Target sequence: MRIIKVDISQINYQYRDYDQNLYDSVMRIGFSFPIQLIIKDNKYLCLDGHKRLSVLQDILEKNPQYKRGSQVYVLIKNNDNIRSNDCWRGRNSH

Starting antibody Fv: VH: DVQLQESGPGLVKPSQSLSLTCSVTGYFISSFYNWNWIRQFPGNKLEWMGYIKFMDIELYNPSLKNRVSITRDTSKNQFFLKLNSVTAEDTARYYCTRKGRGFDYWGQGTLVTVSA VL: DIVMTQSQKFMSTSVGDRVSITCKASQNLDNELAWYQQKPGQSPKLLIYSASKRYTGVPDRFTGSGSGTDFTLTINNMKSEDLADYFCQQAYDFPLTFGAGTKLELK

Computed backbone of the complex, before any changes:
């Protein structure tokens, strides 16, 4: 299990709509748990945390001086486990 | 208002490279948006080719593999498509487009024909 | 890759009708589905994102519905300016993929 800090710009994620409660939560306390990603062709692809990354994107666009910055904690998942989970689950958790 | 405009040669010979420019006005490409290339084949099929984004991070459709590269010049507010080793199957209308919640701004598209 | 299927390539309709265009995904998308309109000689225009949310400036006669694998674009009170090709596009996973399109025609 590997948790590292990565700049949001390096993470390939899908921008997703989110509610104000999530925006307020991220603004107040940041991310409560790591973004989950895989490495594919030397790229970081988001598996879980698209909405939280979308919130952070909008925060940074409004205020580039956001005090929590642009770096986030990530958990890098194993490709074999991730592909098996995606086939069985087929959903984004947030 | 945001506007995108494609430019480049409309005719390319097989085995050569296709090179296109997207000129953007009304918004900075240095923003957090994803700046994409999408092509539309004869018969209307749409294919996402890839994007470039903040800090020059790029992602490509695996179907294009090592043939495609997308780069940008933020000082000119332009981003570029290069597609190597083209064949007649690469004949299509090429669009540059911005993605936020969806692909919300598109260029007019430029027709590129690959022919001897 | 996620395959997007629009089983009807052509649909005949009349002005004033209610028209429903369907799109099926090869796997669950939650609500990460967009709809585009394309008129001859024009680029695609975003109509719907997140399955049901209208993009800015889109008339309220356009509604999106569905989740998971089955999605529908509905045009209430069809107008002549709505004659176009309609494409669905999944935003769930890379690579981003489109349906083959549905052309809306007059009877």
């Amino acid at each position: 299990m590997r948790i590292i800090k990565v700049d949001i710009s390096q993470i390939n994620y899908q921008y997703r709509d989110y509610d104000q409660n999530l925006y307020d939560s991220v603004m107040r306390i940041g991310f409560s748990f790591p973004i989950q990603l895989i490495i594919k062709d030397n790229k970081y692809l988001c598996l879980d945390g698209h909405k939280r990354l979308s919130v952070l994107q909008d925060i940074l666009e409004k205020n580039p001086q956001y005090k929590r910055g642009s770096q986030v904690y990530v958990l890098i998942k194993n490709n074999d486990n991730i592909r098996s989970n995606d086939c069985w689950r087929g959903r984004n958790s947030h | 208002d945001v506007q995108l405009q494609e430019s480049g040669p409309g005719l390319v010979k097989p085995s050569q490279s296709l090179s296109l420019t997207c000129s953007v006005t009304g918004y900075f490409i240095s923003s957090f948006y994803n700046w994409n290339w999408i092509r539309q084949f004869p018969g209307n099929k749409l294919e996402w080719m890839g994007y470039i984004k903040f800090m020059d991070i790029e992602l490509y459709n695996p179907s294009l593999k090592n043939r495609v590269s997308i780069t940008r010049d933020t000082s000119k507010n332009q981003f570029f498509l290069k597609l190597n080793s083209v064949t007649a199957e690469d004949t299509a209308r090429y669009y540059c487009t911005r993605k936020g919640r969806g692909f919300d701004y598109w260029g007019q598209g430029t027709l590129v024909t690959v022919s001897a | 890759d996620i395959v997007m299927t629009q089983s009807q390539k052509f649909m005949s309709t009349s002005v004033g009708d209610r028209v429903s265009i369907t799109c099926k995904a090869s796997q669950n998308l939650d609500n990460e589905l967009a709809w585009y309109q394309q008129k001859p000689g024009q680029s695609p225009k975003l109509l719907i994102y997140s399955a049901s949310k209208r993009y800015t400036g889109v008339p309220d006669r356009f509604t999106g519905s569905g989740s998971g694998t089955d999605f529908t674009l509905t045009i209430n009170n069809m107008k002549s300016e709505d004659l176009a090709d309609y494409f669905c596009q999944q935003a769930y996973d890379f690579p981003l993929t489109f349906g083959a399109g549905t052309k809306l025609e007059l009877k």

The target is a ParB/Sulfiredoxin domain-containing protein from Erysipelotrichales, possibly just one domain of it. The site runs from helical Ile8–Gln10 through the Ile11–Asp17 loop, and includes Asp41, strand residues Lys43 and Leu45, and a helix bearing Gln57, Asp58, Leu60 and Glu61.

Every structure and binding outcome here is computed rather than measured. Residues are numbered sequentially along each chain. Each variant is compared with the parent sequence, the best design up to that point.

## Heavy-chain Y51L

Does heavy-chain Y51L favour or disfavour binding?

Prediction: It strongly disfavours binding. Tyr51, in CDR-H2, hydrogen-bonds to target Asn12. Leucine has no hydroxyl to do this, and the variant finds no reliable binding orientation.

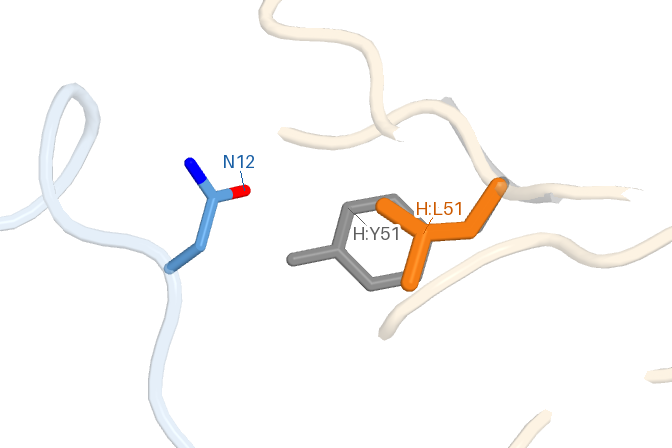
Heavy-chain Y51L overlaid on the parent pose near Asn12, with the old side chain gray, the new one orange and target residues blue. Each close-up shows one of several predicted models, with close polar atoms joined by dashes; a bond that most other predictions lack is treated as absent in the text.

## Heavy-chain I57N

If we introduce heavy-chain I57N, should we expect the binder to improve?

Prediction: Yes, improvement is expected. In CDR-H2, Ile57 rests against target Gln10, whereas asparagine hydrogen-bonds to target Asn12 and the Ser9 backbone. An amide seems to suit this polar edge, even though heavy-chain Lys53 loses its own bond to Ser9. I57N joins the parent sequence.

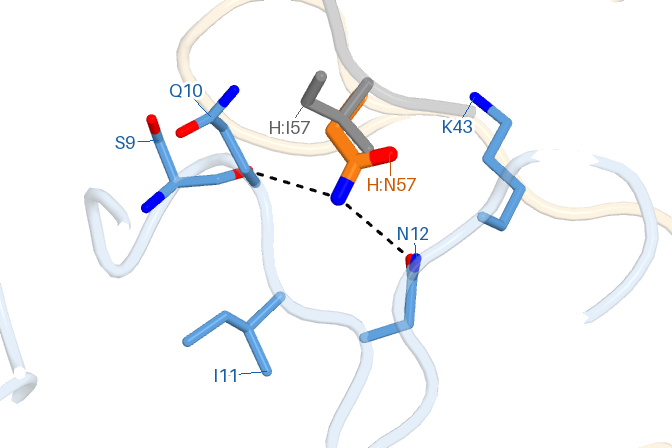
Heavy-chain I57N beside target Ser9, Gln10 and Asn12.

## Heavy-chain N57T, light-chain D93N

Do heavy-chain N57T and light-chain D93N make the binder less effective?

Prediction: Yes, less effective. Threonine keeps the bond to the target's Ser9 backbone but loses Asn12, while light-chain position 93 only grazes target Gln14 either way. The lost bond is a plausible cause, though the changes are not separated.

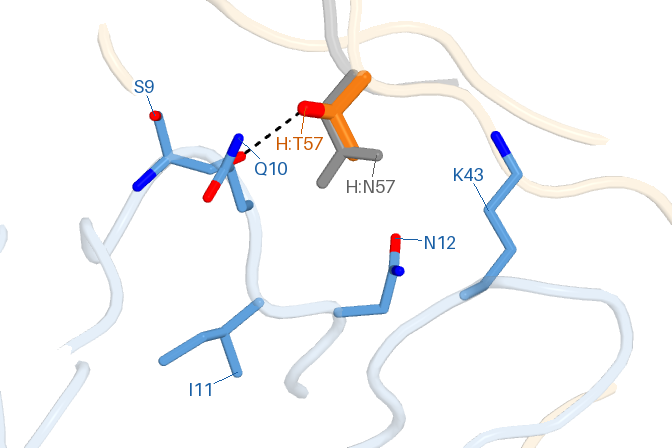
Heavy-chain N57T beside target Ser9 and Asn12.

## Heavy-chain N57D

Could heavy-chain N57D weaken the interaction?

Prediction: Yes, it likely weakens it greatly. Aspartate gains a salt bridge to target Lys43 but gives up the bonds to Ser9 and Asn12. It has asparagine's shape without its hydrogen-bond donor, which may be what this position needs.

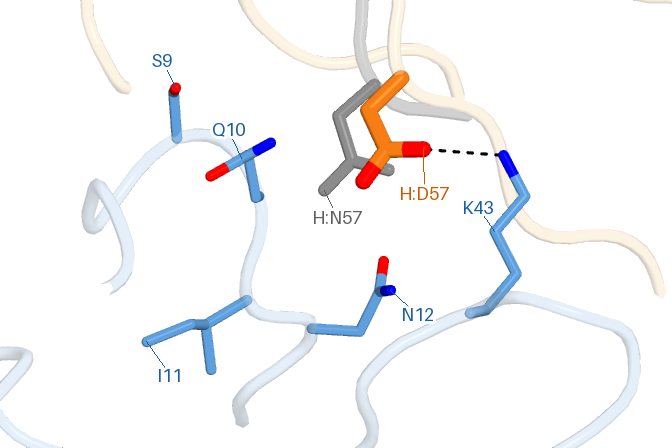
Heavy-chain N57D near target Ser9, Asn12 and Lys43.

## Heavy-chain Y51S

If you try heavy-chain Y51S, what would you anticipate for binding?

Prediction: A steep decline. Serine retains a hydroxyl but makes no lasting target contact. Together with the leucine result, this suggests that bonding to target Asn12 takes both tyrosine's reach and its polar tip.

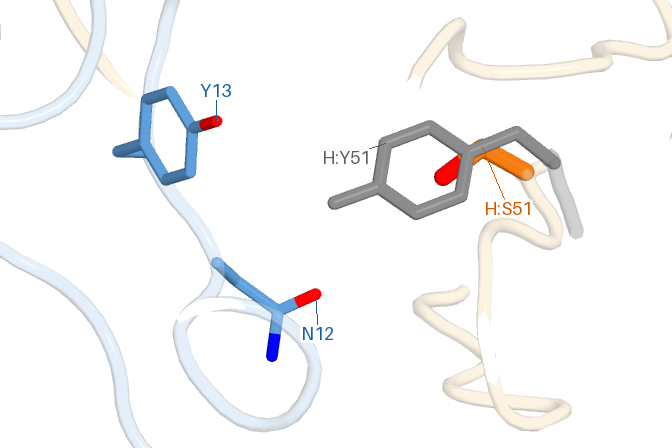
Heavy-chain Y51S near target Asn12 and Tyr13.

## Heavy-chain S31R and L59M

Do heavy-chain S31R and L59M favour or disfavour binding?

Prediction: They disfavour it. Arg31, in CDR-H1, turns a glancing contact with target Glu61 into a salt bridge and a hydrogen bond. In CDR-H2, Met59 still touches target Asn12 and Leu45 but loses leucine's contact with Lys43. Either change could be responsible.

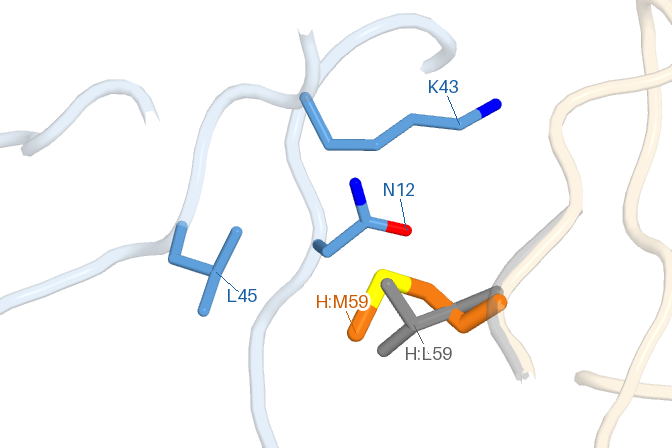
Heavy-chain L59M beside target Asn12, Lys43 and Leu45.

## Heavy-chain F32M and M55I

Should we expect heavy-chain F32M and M55I to improve the binder?

Prediction: No, expect a decline. In CDR-H1, Phe32 lies against target Gln57, Leu60 and Glu61, and its backbone bonds to Glu61. Methionine loses both Leu60 and that bond. Ile55 touches target Ser9 as Met55 does, but heavy-chain Asn57 lets go of target Asn12, so several losses may contribute.

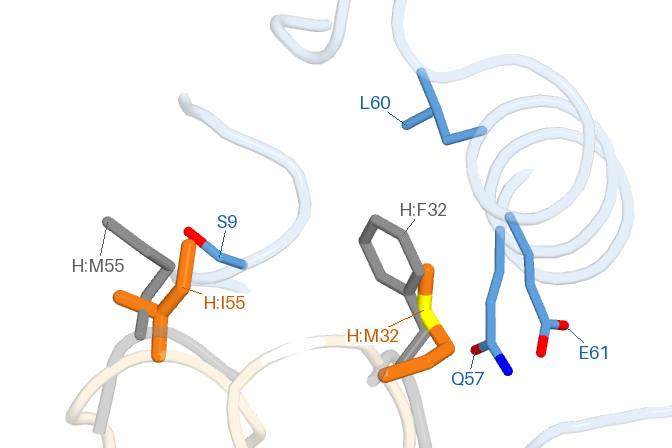
Heavy-chain F32M and M55I with target Ser9, Gln57, Leu60 and Glu61.

## Heavy-chain F32R and R101T

Do heavy-chain F32R and R101T make the binder less effective?

Prediction: No, more effective. Arg32 preserves the contacts with target Gln57 and Leu60, probably through its long hydrocarbon stem, and keeps the backbone bond to Glu61. In CDR-H3, Thr101 gives up arginine's hydrogen bond to target Tyr15 and salt bridge to Asp17, and settles against Tyr15, Arg16 and Asp17. Neither change can be credited alone, and both are carried forward.

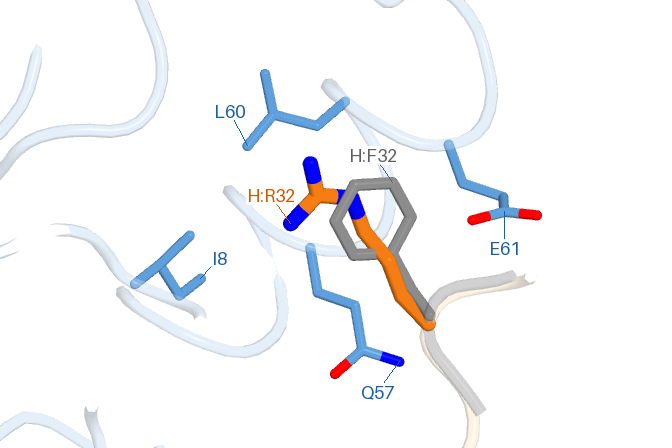
Heavy-chain F32R against target Gln57, Leu60 and Glu61.

## Heavy-chain L59F, light-chain L96R

Could heavy-chain L59F with light-chain L96R weaken the interaction?

Prediction: Yes, severely, and no dependable pose emerges. Leu59 fits against target Asn12, Lys43 and Leu45, where a ring may be too bulky. Leu96 only brushes target Gln14, but a large charged replacement could also be disruptive.

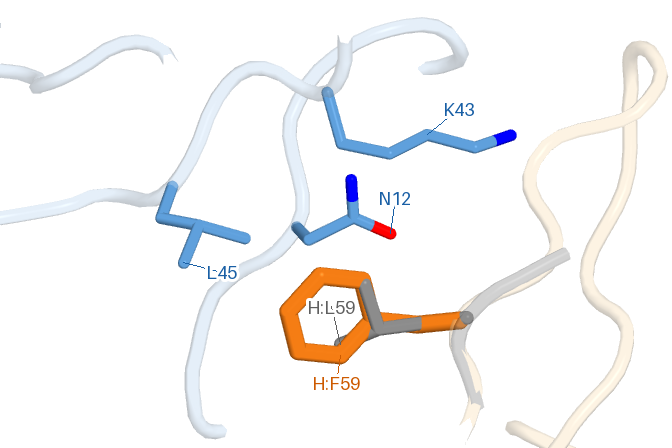
Heavy-chain L59F overlaid on the parent pose near target Asn12, Lys43 and Leu45.

## Heavy-chain R32Q and M55Y

What would you anticipate for binding with heavy-chain R32Q and M55Y?

Prediction: A decline. Gln32 hydrogen-bonds to target Gln57 and Glu61 but, like methionine, misses Leu60. Tyr55 simply takes over the contact with target Ser9. The new polar bonds may not make up for the lost nonpolar contact.

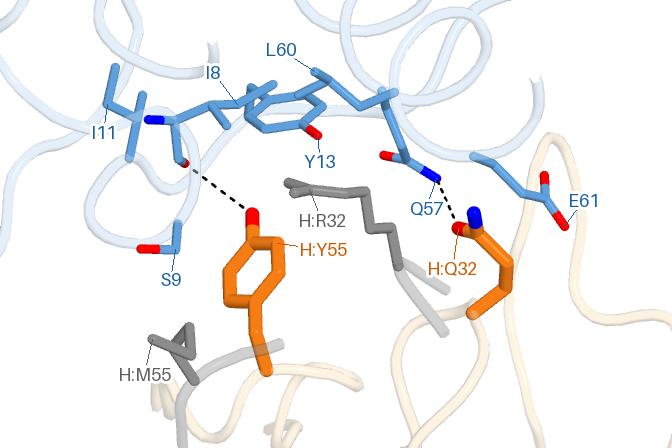
Heavy-chain R32Q and M55Y with target Ser9, Gln57, Leu60 and Glu61.

## Light-chain Y92W and F94G

Do light-chain Y92W and F94G favour or disfavour binding?

Prediction: They disfavour it. In CDR-L3, Trp92 keeps the backbone bond to target Arg16 and adds packing there. Phe94 spans target Asn12, Tyr13 and Gln14, whereas glycine hardly reaches Gln14. Losing that ring is the likelier cause.

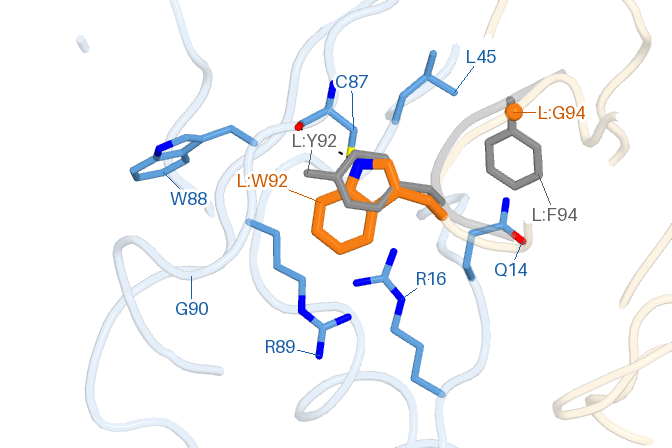
Light-chain Y92W and F94G near target Gln14 and Arg16.

## Heavy-chain T101E

If we introduce heavy-chain T101E, should binding improve?

Prediction: No, expect a large decline. Glutamate bonds to the target's Asp17 backbone, but loses threonine's contact with Tyr15 and brings a negative charge close to the Asp17 side chain. Repulsion is a reasonable explanation, since neither arginine nor threonine poses that problem.

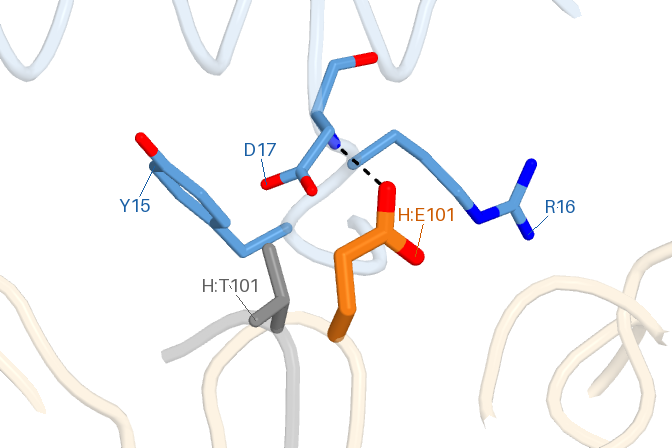
Heavy-chain T101E beside target Tyr15, Arg16 and Asp17.

## Heavy-chain S31R, light-chain S50N

Do heavy-chain S31R and light-chain S50N make the binder less effective?

Prediction: Yes, less effective. Arg31 now leans on target Glu61, and Asn50 in CDR-L2 hydrogen-bonds to target Asp17, where both serines have only marginal contact. Heavy-chain Glu58, however, loses its salt bridge to target Lys43. S31R appears in two declining variants, though never alone.

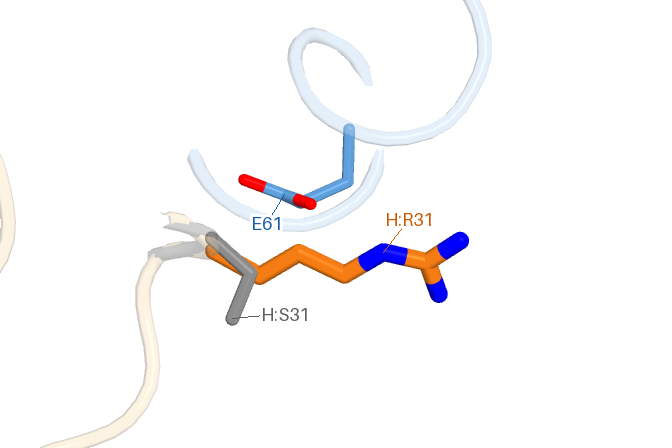
Heavy-chain S31R beside target Glu61.

## Heavy-chain R32K, light-chain K53R

Could heavy-chain R32K with light-chain K53R weaken the interaction?

Prediction: Yes, it likely does. Lys32 forms salt bridges to target Asp58 and Glu61 but abandons the packing on Gln57 and Leu60 and the backbone bond. Light-chain position 53 pairs with target Asp17 either way. Positive charge alone seems insufficient at heavy-chain position 32.

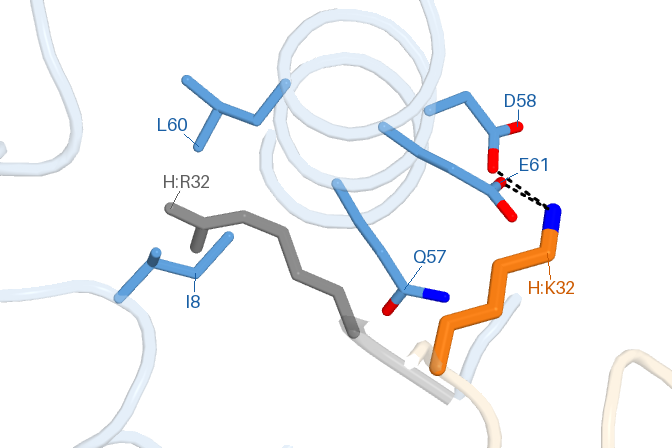
Heavy-chain R32K near target Gln57, Asp58, Leu60 and Glu61.

## Light-chain D30S and Y92Q

If you try light-chain D30S and Y92Q, what happens to binding?

Prediction: Essentially no change. Asp30, in CDR-L1, merely skims target Asn92, and serine makes no persistent contact. Gln92 hydrogen-bonds to target Arg16, replacing the bond from tyrosine's backbone. Little is gained or lost, and the parent sequence stays.

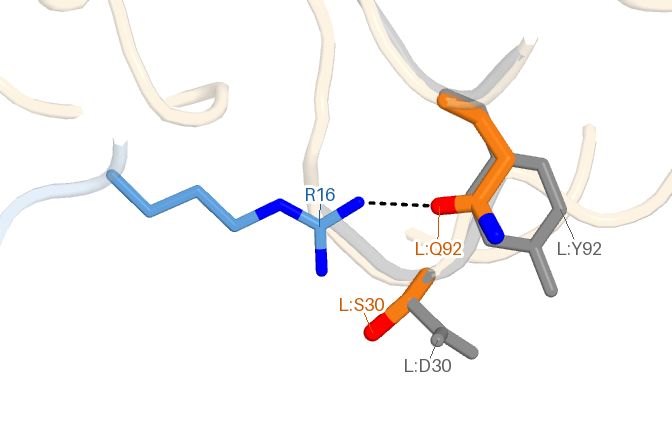
Light-chain Y92Q and D30S with target Arg16, the parent binder overlaid on the new pose.

## Heavy-chain K99F

Does heavy-chain K99F favour or disfavour binding?

Prediction: It strongly disfavours binding. Lys99, in CDR-H3, sits at the fringe of target Gln14 and Tyr15. Phenylalanine presses on Gln14 and the pose shifts, creating some contacts but breaking CDR-H2 hydrogen bonds to target Ile11 and Lys43. The ring may need more room than is available.

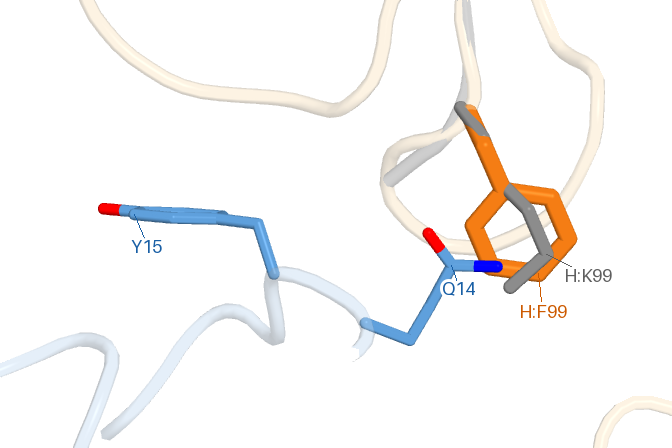
Heavy-chain K99F near target Gln14 and Tyr15, the parent binder overlaid on the new pose.

## Heavy-chain G100K, light-chain E32Q

Should we expect heavy-chain G100K and light-chain E32Q to improve the binder?

Prediction: Yes, improvement is expected. In CDR-H3, Lys100 lies against target Tyr15, which glycine scarcely reaches. In CDR-L1, Gln32 stays against target Arg16 but forfeits the salt bridge, and light-chain Tyr92 loses its bond to Arg16. The added packing may outweigh these losses, though neither change is tested alone. Both are carried forward.

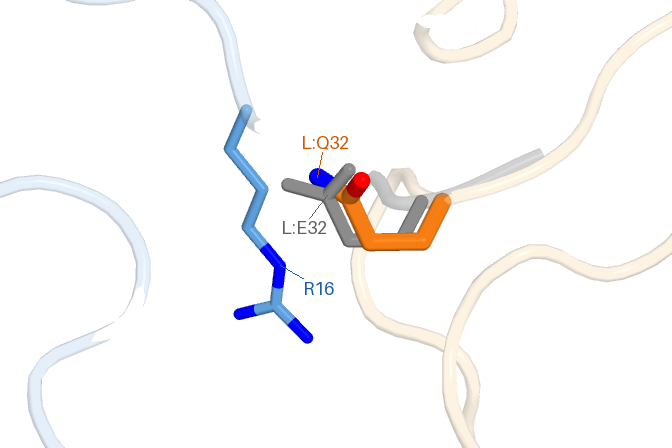
Light-chain E32Q beside target Arg16.

## Heavy-chain R32I

Does heavy-chain R32I make the binder less effective?

Prediction: Yes, less effective. Isoleucine touches only target Gln57, losing Leu60 and the backbone bonds that Arg32 now makes to Gln57 and Glu61. Being nonpolar is apparently not enough for a short, branched side chain.

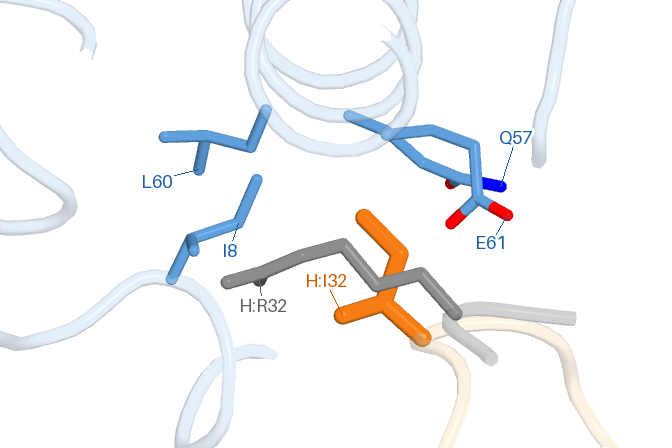
Heavy-chain R32I near target Gln57, Leu60 and Glu61.

## The resulting design

The best design carries heavy-chain F32R, I57N, G100K and R101T with light-chain E32Q. It is predicted to bind far better than the starting antibody, with a confidently modelled interface.

Final sequence: VH: DVQLQESGPGLVKPSQSLSLTCSVTGYFISSRYNWNWIRQFPGNKLEWMGYIKFMDNELYNPSLKNRVSITRDTSKNQFFLKLNSVTAEDTARYYCTRKKTGFDYWGQGTLVTVSA VL: DIVMTQSQKFMSTSVGDRVSITCKASQNLDNQLAWYQQKPGQSPKLLIYSASKRYTGVPDRFTGSGSGTDFTLTINNMKSEDLADYFCQQAYDFPLTFGAGTKLELK

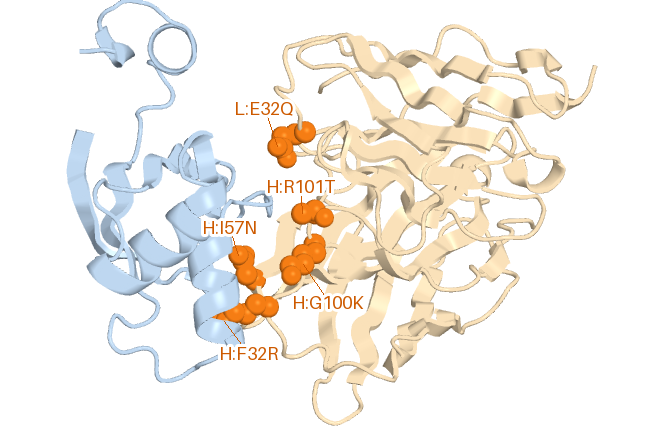
The final complex, with the target pale blue, the binder pale orange and the changed side chains as orange spheres.

## What this target wants

Around target Asn12, the predictions favour heavy-chain Tyr51 for its long polar reach and Asn57 for its neutral amide. Both are supported by single changes. Paired changes also point to keeping heavy-chain Leu59 and the ring of light-chain Phe94. Nearby, heavy-chain Glu58 pairs with target Lys43.

At the target helix, they favour a heavy-chain residue 32 that reaches Leu60 while its backbone bonds to Glu61, as arginine and phenylalanine do.

Along target Tyr15–Asp17, the favoured combination is packing from heavy-chain Lys100, a small neutral Thr101 and light-chain Gln32, with light-chain Lys53 supplying a positive partner for Asp17.

The predictions argue against acids at heavy-chain positions 57 and 101, a bulky ring at 99 and shorter side chains at 51. They also caution against adding a salt bridge at the cost of existing packing or hydrogen bonds.